Side-chain substitutions in a minibinder against a putative bacterial nickel-responsive regulator

The starting design is a 76-residue minibinder that lays a strand along the edge of a beta sheet in its target, a putative bacterial nickel-responsive regulator, and rests two helices against that sheet. All structures and binding effects described here are computational predictions, not measurements.

Target sequence: MGELARIGVAIDEELLKRFDTLNEKRGYTNRSEAFRDLIRDALIQESTMSPESPVVGALTLVYDHHVRMLSDKLTEIQHDHHEEIVSTLHVHLDHDHCLEVLVLRGQCGSVQKIADRLISTKGVQHGRLTLTAAG

Starting binder sequence: GPAKIKVKVTIHLSDGDDEEFKKLLRDGMEELAEEVEEFEVDDPEKAVRLPEYIASKAVRILLPAIRLARRRRRSQ

This is the structural model for those sequences.
Amino acid sequence: MGELARIGVAIDEELLKRFDTLNEKRGYTNRSEAFRDLIRDALIQESTMSPESPVVGALTLVYDHHVRMLSDKLTEIQHDHHEEIVSTLHVHLDHDHCLEVLVLRGQCGSVQKIADRLISTKGVQHGRLTLTAAG
Amino acid sequence: GPAKIKVKVTIHLSDGDDEEFKKLLRDGMEELAEEVEEFEVDDPEKAVRLPEYIASKAVRILLPAIRLARRRRRSQ
Repeated sequence: MGELARIGVAIDEELLKRFDTLNEKRGYTNRSEAFRDLIRDALIQESTMSPESPVVGALTLVYDHHVRMLSDKLTEIQHDHHEEIVSTLHVHLDHDHCLEVLVLRGQCGSVQKIADRLISTKGVQHGRLTLTAAG
Repeated sequence: GPAKIKVKVTIHLSDGDDEEFKKLLRDGMEELAEEVEEFEVDDPEKAVRLPEYIASKAVRILLPAIRLARRRRRSQ
């Protein structure tokens, strides 16, 4: 690894404070080290199963249901992928937040793509996909 | 006091899915919903853990059902 790239990121101040606290607990000496490990871990998880492998998964999303059109957008995406989405559990956590859990089946690549699309939707505050092999 | 959680479950099953698979999924997800409705989400730390708890349970419900359906197809 001969050259390092430099990037700028905009991160919510409260989130960053919590990240710094976690990193100190884990013994990281700086943010760059912590970010590199997060990136490395994400890439390892991505490569553990082939795109054609049959998987089962659960995708959790936390979002503010007051964000204009967000609920409709999420529903539209889910409708586009009705074959992979077997069940949804919708939870009203409080006045501002909803938790949605999508239960998924299909090829690993397809399930990951659906999850990425939903998690990256503007207004989703938290998203996590948990996968396991179906066979 | 804690706010009452409301949970809605939607099942997206096709006519081609095995009937026992449908029953296992439906029963399991409905039971999970009842369990979640009993959660007290007045504590921020509990609220943070709820998504991971639900995801883990949902996978444990679905995985056995999928494996059962695959065994039945192999025996046909």

Backbone hydrogen bonds join binder Lys6, Lys8, Thr10 and His12 to target His92, His90, Thr88 and Val86, respectively. The binder's first helix covers target Val86, Leu89 and Val91, while its second reaches across target Val56, Thr60, Leu99 and Val101. Each mutant is compared with the reference, meaning the best design so far, which is initially the starting design. Residues belong to the binder unless assigned to the target.

The first mutant combines L13W and A55V. Loop residue Leu13 only grazes target Val86, and Ala55, in the second helix, lies lightly against target Ala58, Thr60 and Val101. The predicted effect on binding is strongly unfavorable. No reliable bound arrangement emerges. Both side chains grow, so crowding is plausible, but neither can be singled out.

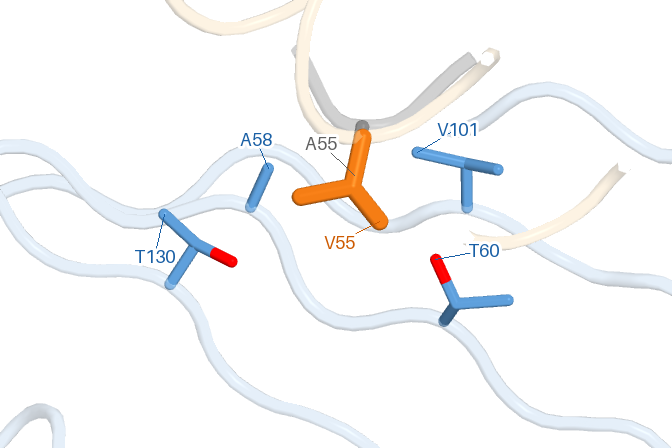
A55V beside target Ala58, Thr60, Val101 and Thr130, with the old side chain gray, the new one orange and target residues blue. Throughout, dashed lines are the polar contacts of just the one model drawn; the discussion ignores those that don't recur across predictions.

L32A shortens a first-helix side chain that rests on target Leu89. Modelled binding worsens, and the binder can no longer be placed with confidence. Alanine probably leaves this hydrophobic spot poorly covered.

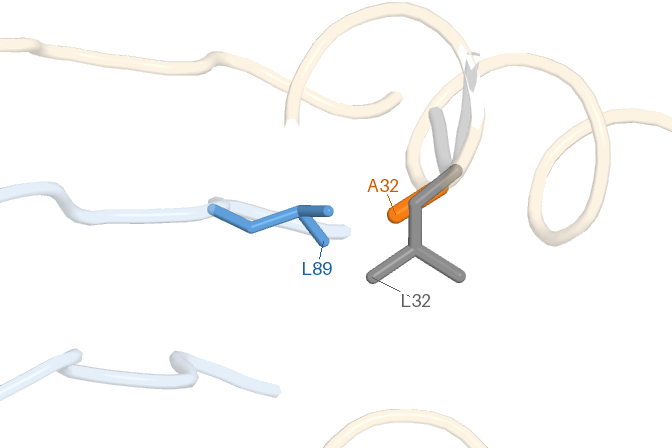
L32A beside target Leu89.

I5L and L25H come next. Ile5, just before the strand, brushes target Val91 and His92, while Leu25 of the first helix sits against target Val86. This mutant is predicted to fall far short of the reference. Its placement is uncertain, so no contacts show which substitution is responsible.

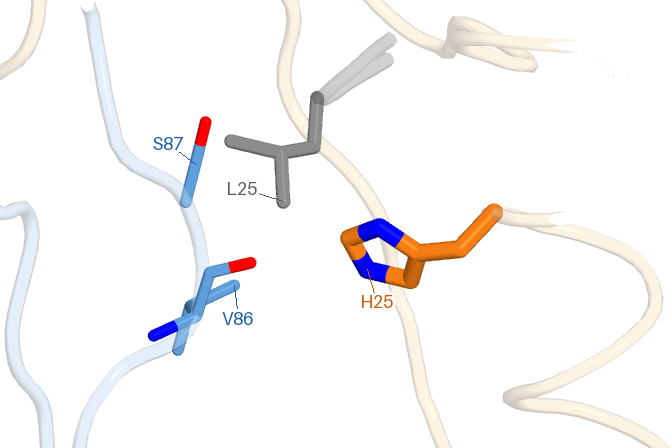
L25H beside target Val86 and Ser87.

L13I and A33M alter two marginal contacts, those of Leu13 with target Val86 and of first-helix Ala33 with target Leu89. The computed effect on binding is severely adverse, with no dependable complex. Earlier branching at 13 or extra length at 33 may fit poorly, although the pair leaves this unresolved.

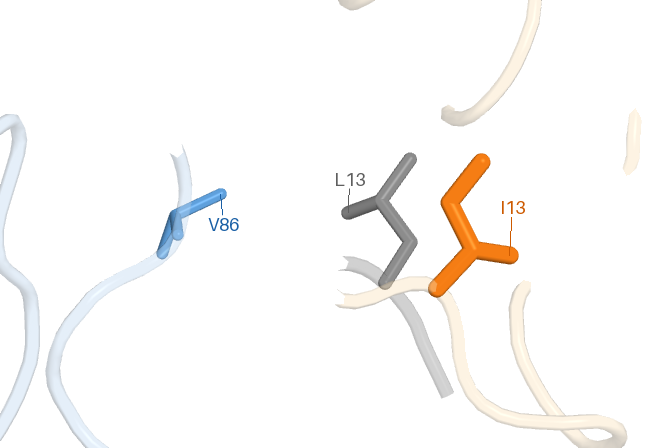
L13I beside target Val86.

V7I is paired with H12Q. Val7, on the strand, touches target Leu89 and Val91. His12 lies against target Ile85, Val86 and Ser87 and bonds to the Val86 backbone. Predicted binding declines, and the docking becomes uncertain. Glutamine retains the backbone groups but lacks the flat ring, which may matter, as may the added bulk at 7.

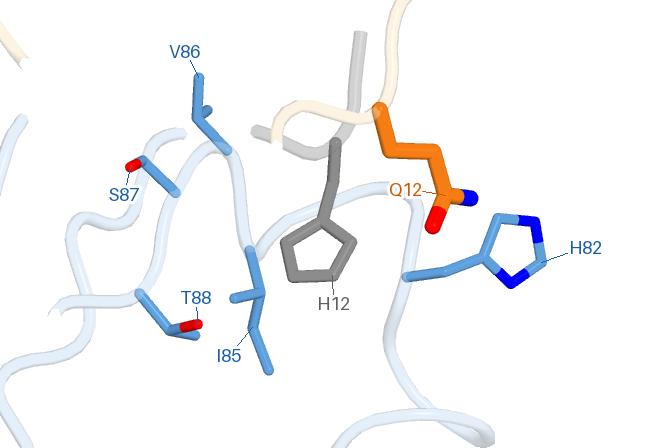
H12Q beside target His82, Ile85, Val86, Ser87 and Thr88.

K8R changes a strand residue that engages target His90 through a backbone hydrogen bond. The mutant is predicted to outbind the reference and takes its place. Arg8 keeps the bond and now also leans on His90, while Arg70 gains contact with target Pro54. Since the charge is unchanged, the likely advantage is arginine's broad, flat guanidinium group, which suits a histidine ring.

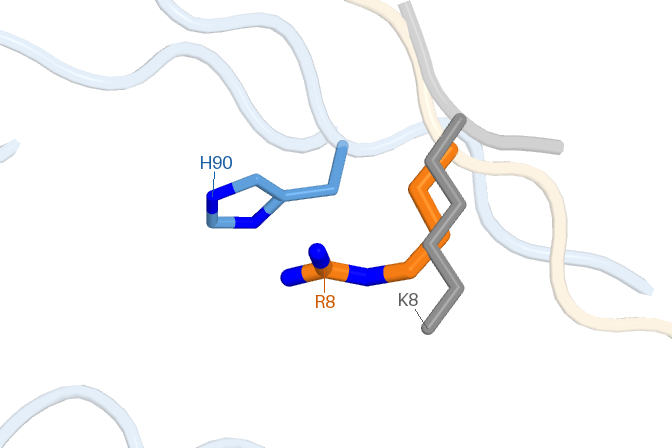
K8R beside target His90.

L32V places a shorter, branched side chain where leucine meets target Leu89. The expected effect on binding is unfavorable. Val32 still reaches Leu89 and Glu52 gains packing against target Arg128. However, Thr10 loses its hydrogen bond to target Ser87, Met29 leaves target Val103, and Leu62 leaves target Val56. With the alanine result, this suggests that leucine's length helps seat the helix.

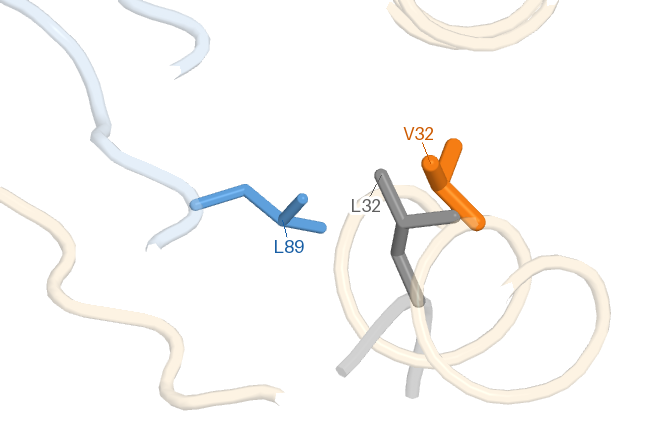
L32V beside target Leu89.

V7M and R70E change the valine lying on target Leu89 and Val91 and the second-helix arginine touching target Pro54. In the model, binding deteriorates. Met7 retains its partners, but Glu70 finds no lasting contact. Pro51 gains target Val62, while Val9 loses target Leu89, Thr10 its bond to target Ser87, and Met29 target Val103. Methionine may disturb the neighboring strand packing, or the charge reversal may loosen the helix end.

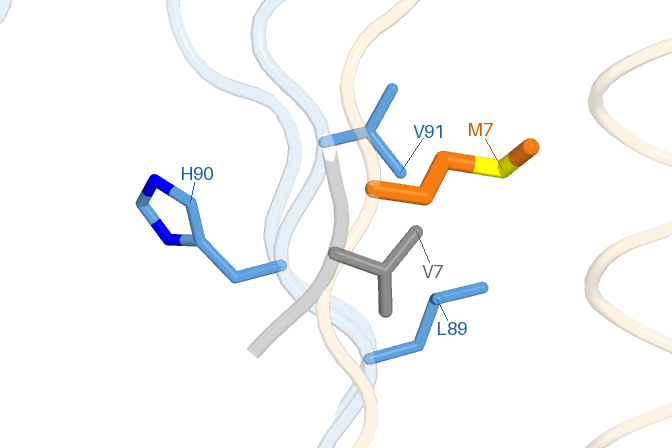
V7M beside target Leu89, His90 and Val91.

V9L and E34R involve a strand valine resting on target Leu89 and a first-helix glutamate with no persistent target contact. The mutant is computed to outperform the reference, and both substitutions are carried forward. Leu9 stays on Leu89, from which Met29 and Leu32 withdraw, and Arg34 remains clear of the target. Leucine may cover Leu89 more fully, or arginine may act through charge or helix stability. The contacts alone do not explain the gain.

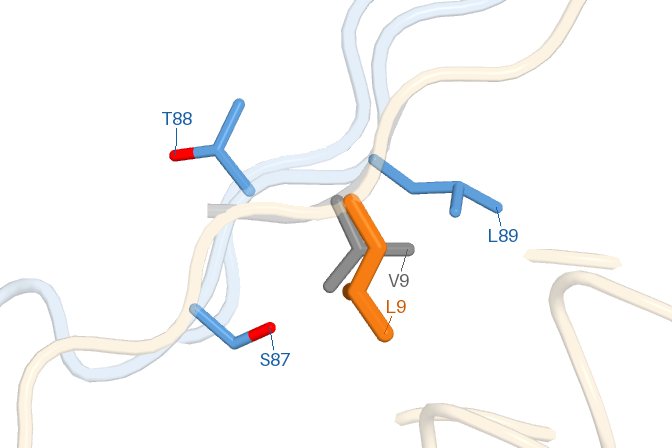
V9L beside target Ser87, Thr88 and Leu89.

D17M and V36M replace a loop aspartate that forms a salt bridge with target Arg105 and a first-helix valine touching target Val91. The predicted effect on binding is strongly negative, and no trustworthy arrangement results. Methionine cannot sustain the salt bridge and may also be too long at 36.

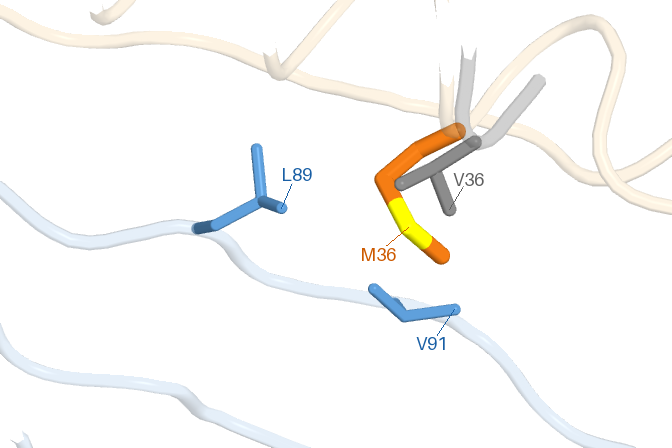
V36M beside target Leu89 and Val91.

L25W and A55F introduce aromatic rings where Leu25 meets target Val86 and Ala55 skims target Ala58, Thr60 and Val101. Modelled binding worsens sharply, leaving the binder without a defined position. One or both rings probably exceed the room between the helices and the sheet.

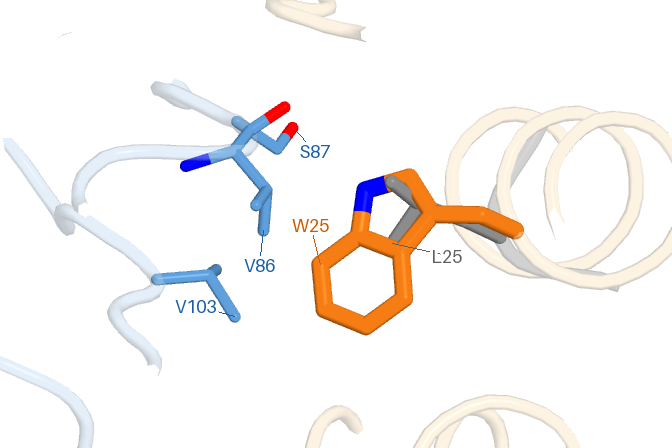
L25W beside target Val86, Ser87 and Val103.

D17Y is combined with L62F. Asp17 pairs with target Arg105, and second-helix Leu62 contacts target Val56, Val86 and Val103. The mutant is expected to trail the reference by a wide margin, and the complex is poorly defined. Loss of the acid is again a possible cause, as is a rigid ring at 62.

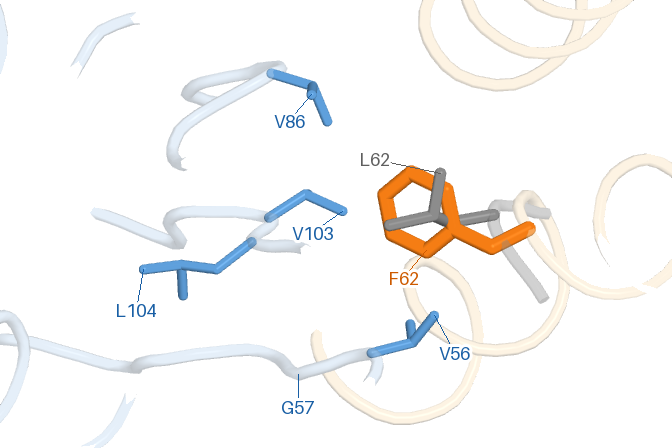
L62F beside target Val56, Gly57, Val86, Val103 and Leu104.

L25H and A55E put polar side chains in place of the leucine on target Val86 and the alanine near target Ala58, Thr60 and Val101. The predicted effect on binding is favorable, and this mutant becomes the reference. The binder shifts. His25 touches target Val86 and Val103 and hydrogen-bonds to target Ser87. Glu55 lies against target Thr60 and Arg128, with a hydrogen bond to target His126 and a salt bridge to Arg128. Leu13 and Phe21 settle on target Val86 and Leu32 regains target Leu89, although Thr10 loses its bond to target Ser87, Met29 leaves that serine, and Pro51 leaves target Thr60.

Both new side chains find polar partners, which plausibly explains the gain without assigning it to either. L25H fared badly alongside I5L in the starting design, so its value may depend on the accompanying residues.

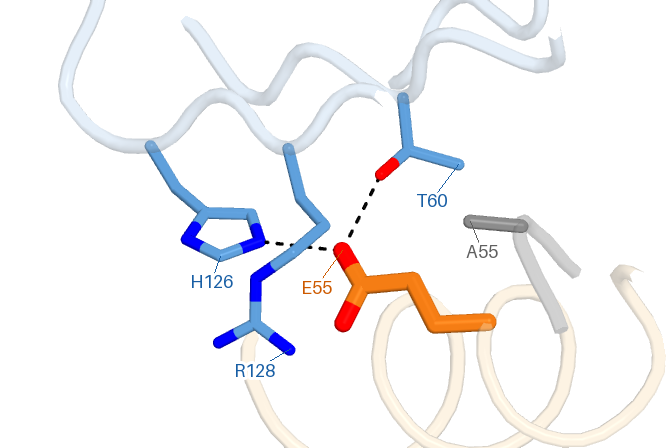
A55E beside target Thr60, His126 and Arg128.

L13F and E55Q enlarge the leucine on target Val86 and neutralize the glutamate bonded to target His126 and Arg128. Computed binding weakens, and the binder moves again. Phe13 remains on Val86. Gln55 hydrogen-bonds to target Thr130 and the backbone of target Ala58 and Arg128, but the salt bridge is gone. Contacts appear with target Arg105, Leu89 and Val103 and lapse with target Ile85, Leu93 and Val62. Neutral bonds may be a poor exchange for the charge pair, though Phe13 could contribute.

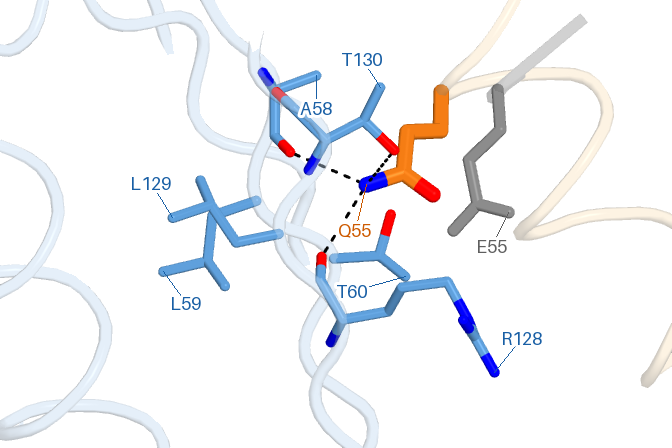
E55Q beside target Ala58, Thr60, Arg128 and Thr130.

H12L accompanies E52T. His12 contacts target Ile85 and Val86 and bonds to the latter's backbone, whereas second-helix Glu52 now has no stable target partner. The mutant is predicted to bind far less well than the reference, with no credible placement. Histidine's ring may help position the end of the strand, but threonine, a weak helix former, is also a candidate.

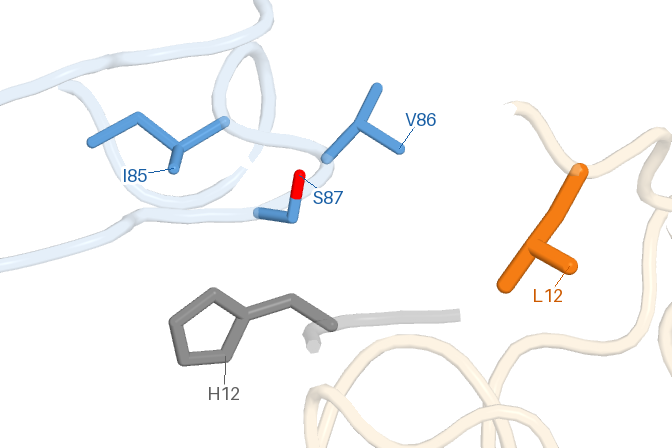
H12L beside target Ile85, Val86 and Ser87.

L13V and L62F alter the leucine on target Val86 and the leucine now spanning target Val56, Gly57, Ala58, Thr130 and Thr132. The modelled effect on binding is highly unfavorable, and the docking is unresolved. Both mutants containing Phe62 behave this way, consistent with limited room there, although neither isolates it.

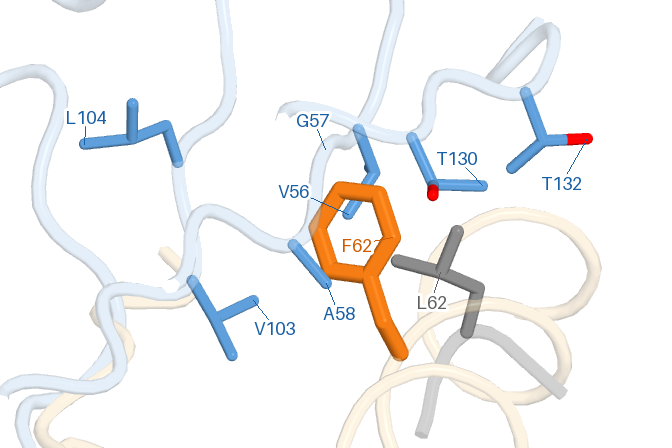
L62F beside target Val56, Gly57, Ala58, Val103, Thr130 and Thr132.

E52T and V59I change second-helix residues that make no consistent target contact in the reference. Predicted binding drops. Thr52 hydrogen-bonds to target Arg128, Ile59 meets target Gly57, Ala58 and Thr130, and Leu62 gains target Val103. Meanwhile, Glu55 loses its bond to target His126, Phe21 leaves target Val86, and Pro51 leaves target Val62. The new contacts appear to come at the expense of more useful ones.

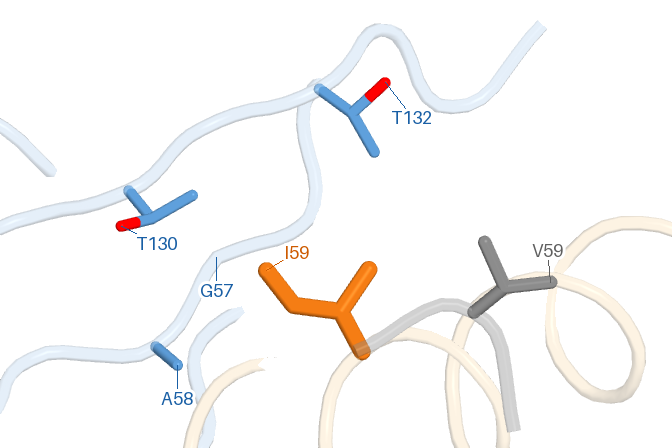
V59I beside target Gly57, Ala58, Thr130 and Thr132.

I54L moves the branch point of a second-helix side chain resting on target Leu99 and Val101. The mutant is expected to underperform the reference substantially. Leu54 keeps these partners and adds target Leu89, but the binder shifts. Glu55 gains a bond to target Thr130 and Val59 meets target Gly57 and Ala58, while Phe21, Leu50 and Pro51 lose target Val86, Leu93 and Val62, respectively. Because the two side chains are isomers, isoleucine's shape probably matters to the seating of the helix.

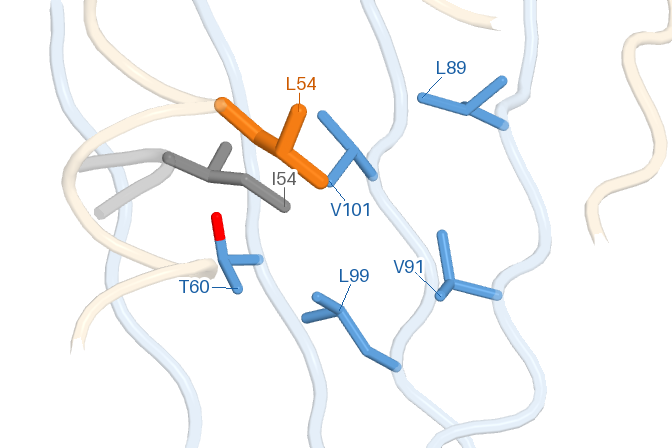
I54L beside target Thr60, Leu89, Val91, Leu99 and Val101.

H12L and L62M replace the histidine on target Ile85 and Val86 and the leucine lying between target Val56 and Thr132. The computed effect on binding is strongly detrimental, with no well-supported complex. Every mutant lacking His12 loses a defined placement, as does every one lacking Leu62, so either change could be responsible.

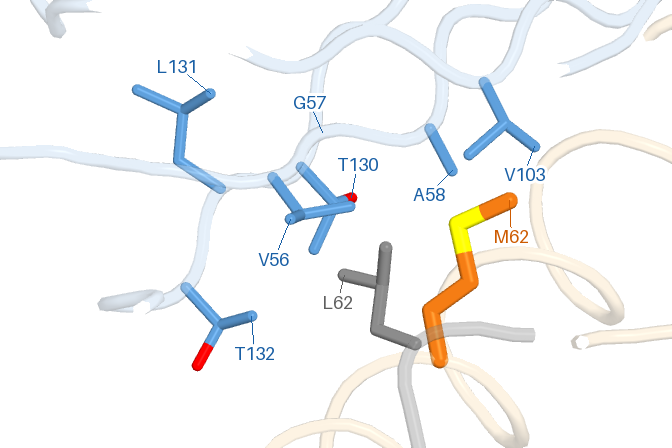
L62M beside target Val56, Gly57, Ala58, Val103, Thr130 and Thr132.

The best design overall carries K8R, V9L, L25H, E34R and A55E. Its interface is modelled with confidence, and it is predicted to bind far better than the starting design.

Final binder sequence: GPAKIKVRLTIHLSDGDDEEFKKLHRDGMEELAREVEEFEVDDPEKAVRLPEYIESKAVRILLPAIRLARRRRRSQ

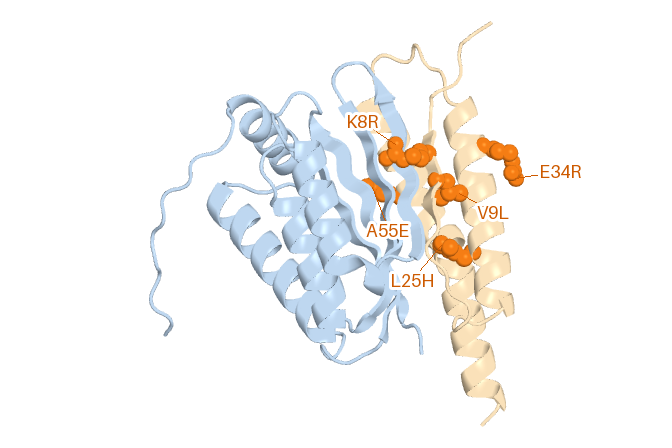
The final complex, with the target pale blue, the binder pale orange and side chains that differ from the start as orange spheres.

For this target, the predictions favor a strand that pairs through its backbone with target Val86, Thr88, His90 and His92. Arginine is preferred to lysine at binder position 8, against target His90. The hydrophobic patch of target Leu89, Val91, Leu99 and Val101 is best served by medium aliphatic side chains: Val7, Leu9, Leu32, Val36 and Ile54. Single substitutions give the clearest support for leucine at 32 and isoleucine at 54.

Around that patch, the favored design places Glu55 against target His126 and Arg128, His25 against target Ser87, and Asp17 against target Arg105. It also retains His12 and Leu13 by target Val86, and Leu62 across target Val56 and Thr132. These preferences rest on paired substitutions and are less certain. The predictions argue against shortening Leu32 or reshaping Ile54 and, more tentatively, against removing the acids at 17 and 55, replacing His12, or adding bulky rings at 13, 25, 55 or 62. They also discourage pursuing new contacts that displace the binder's existing ones.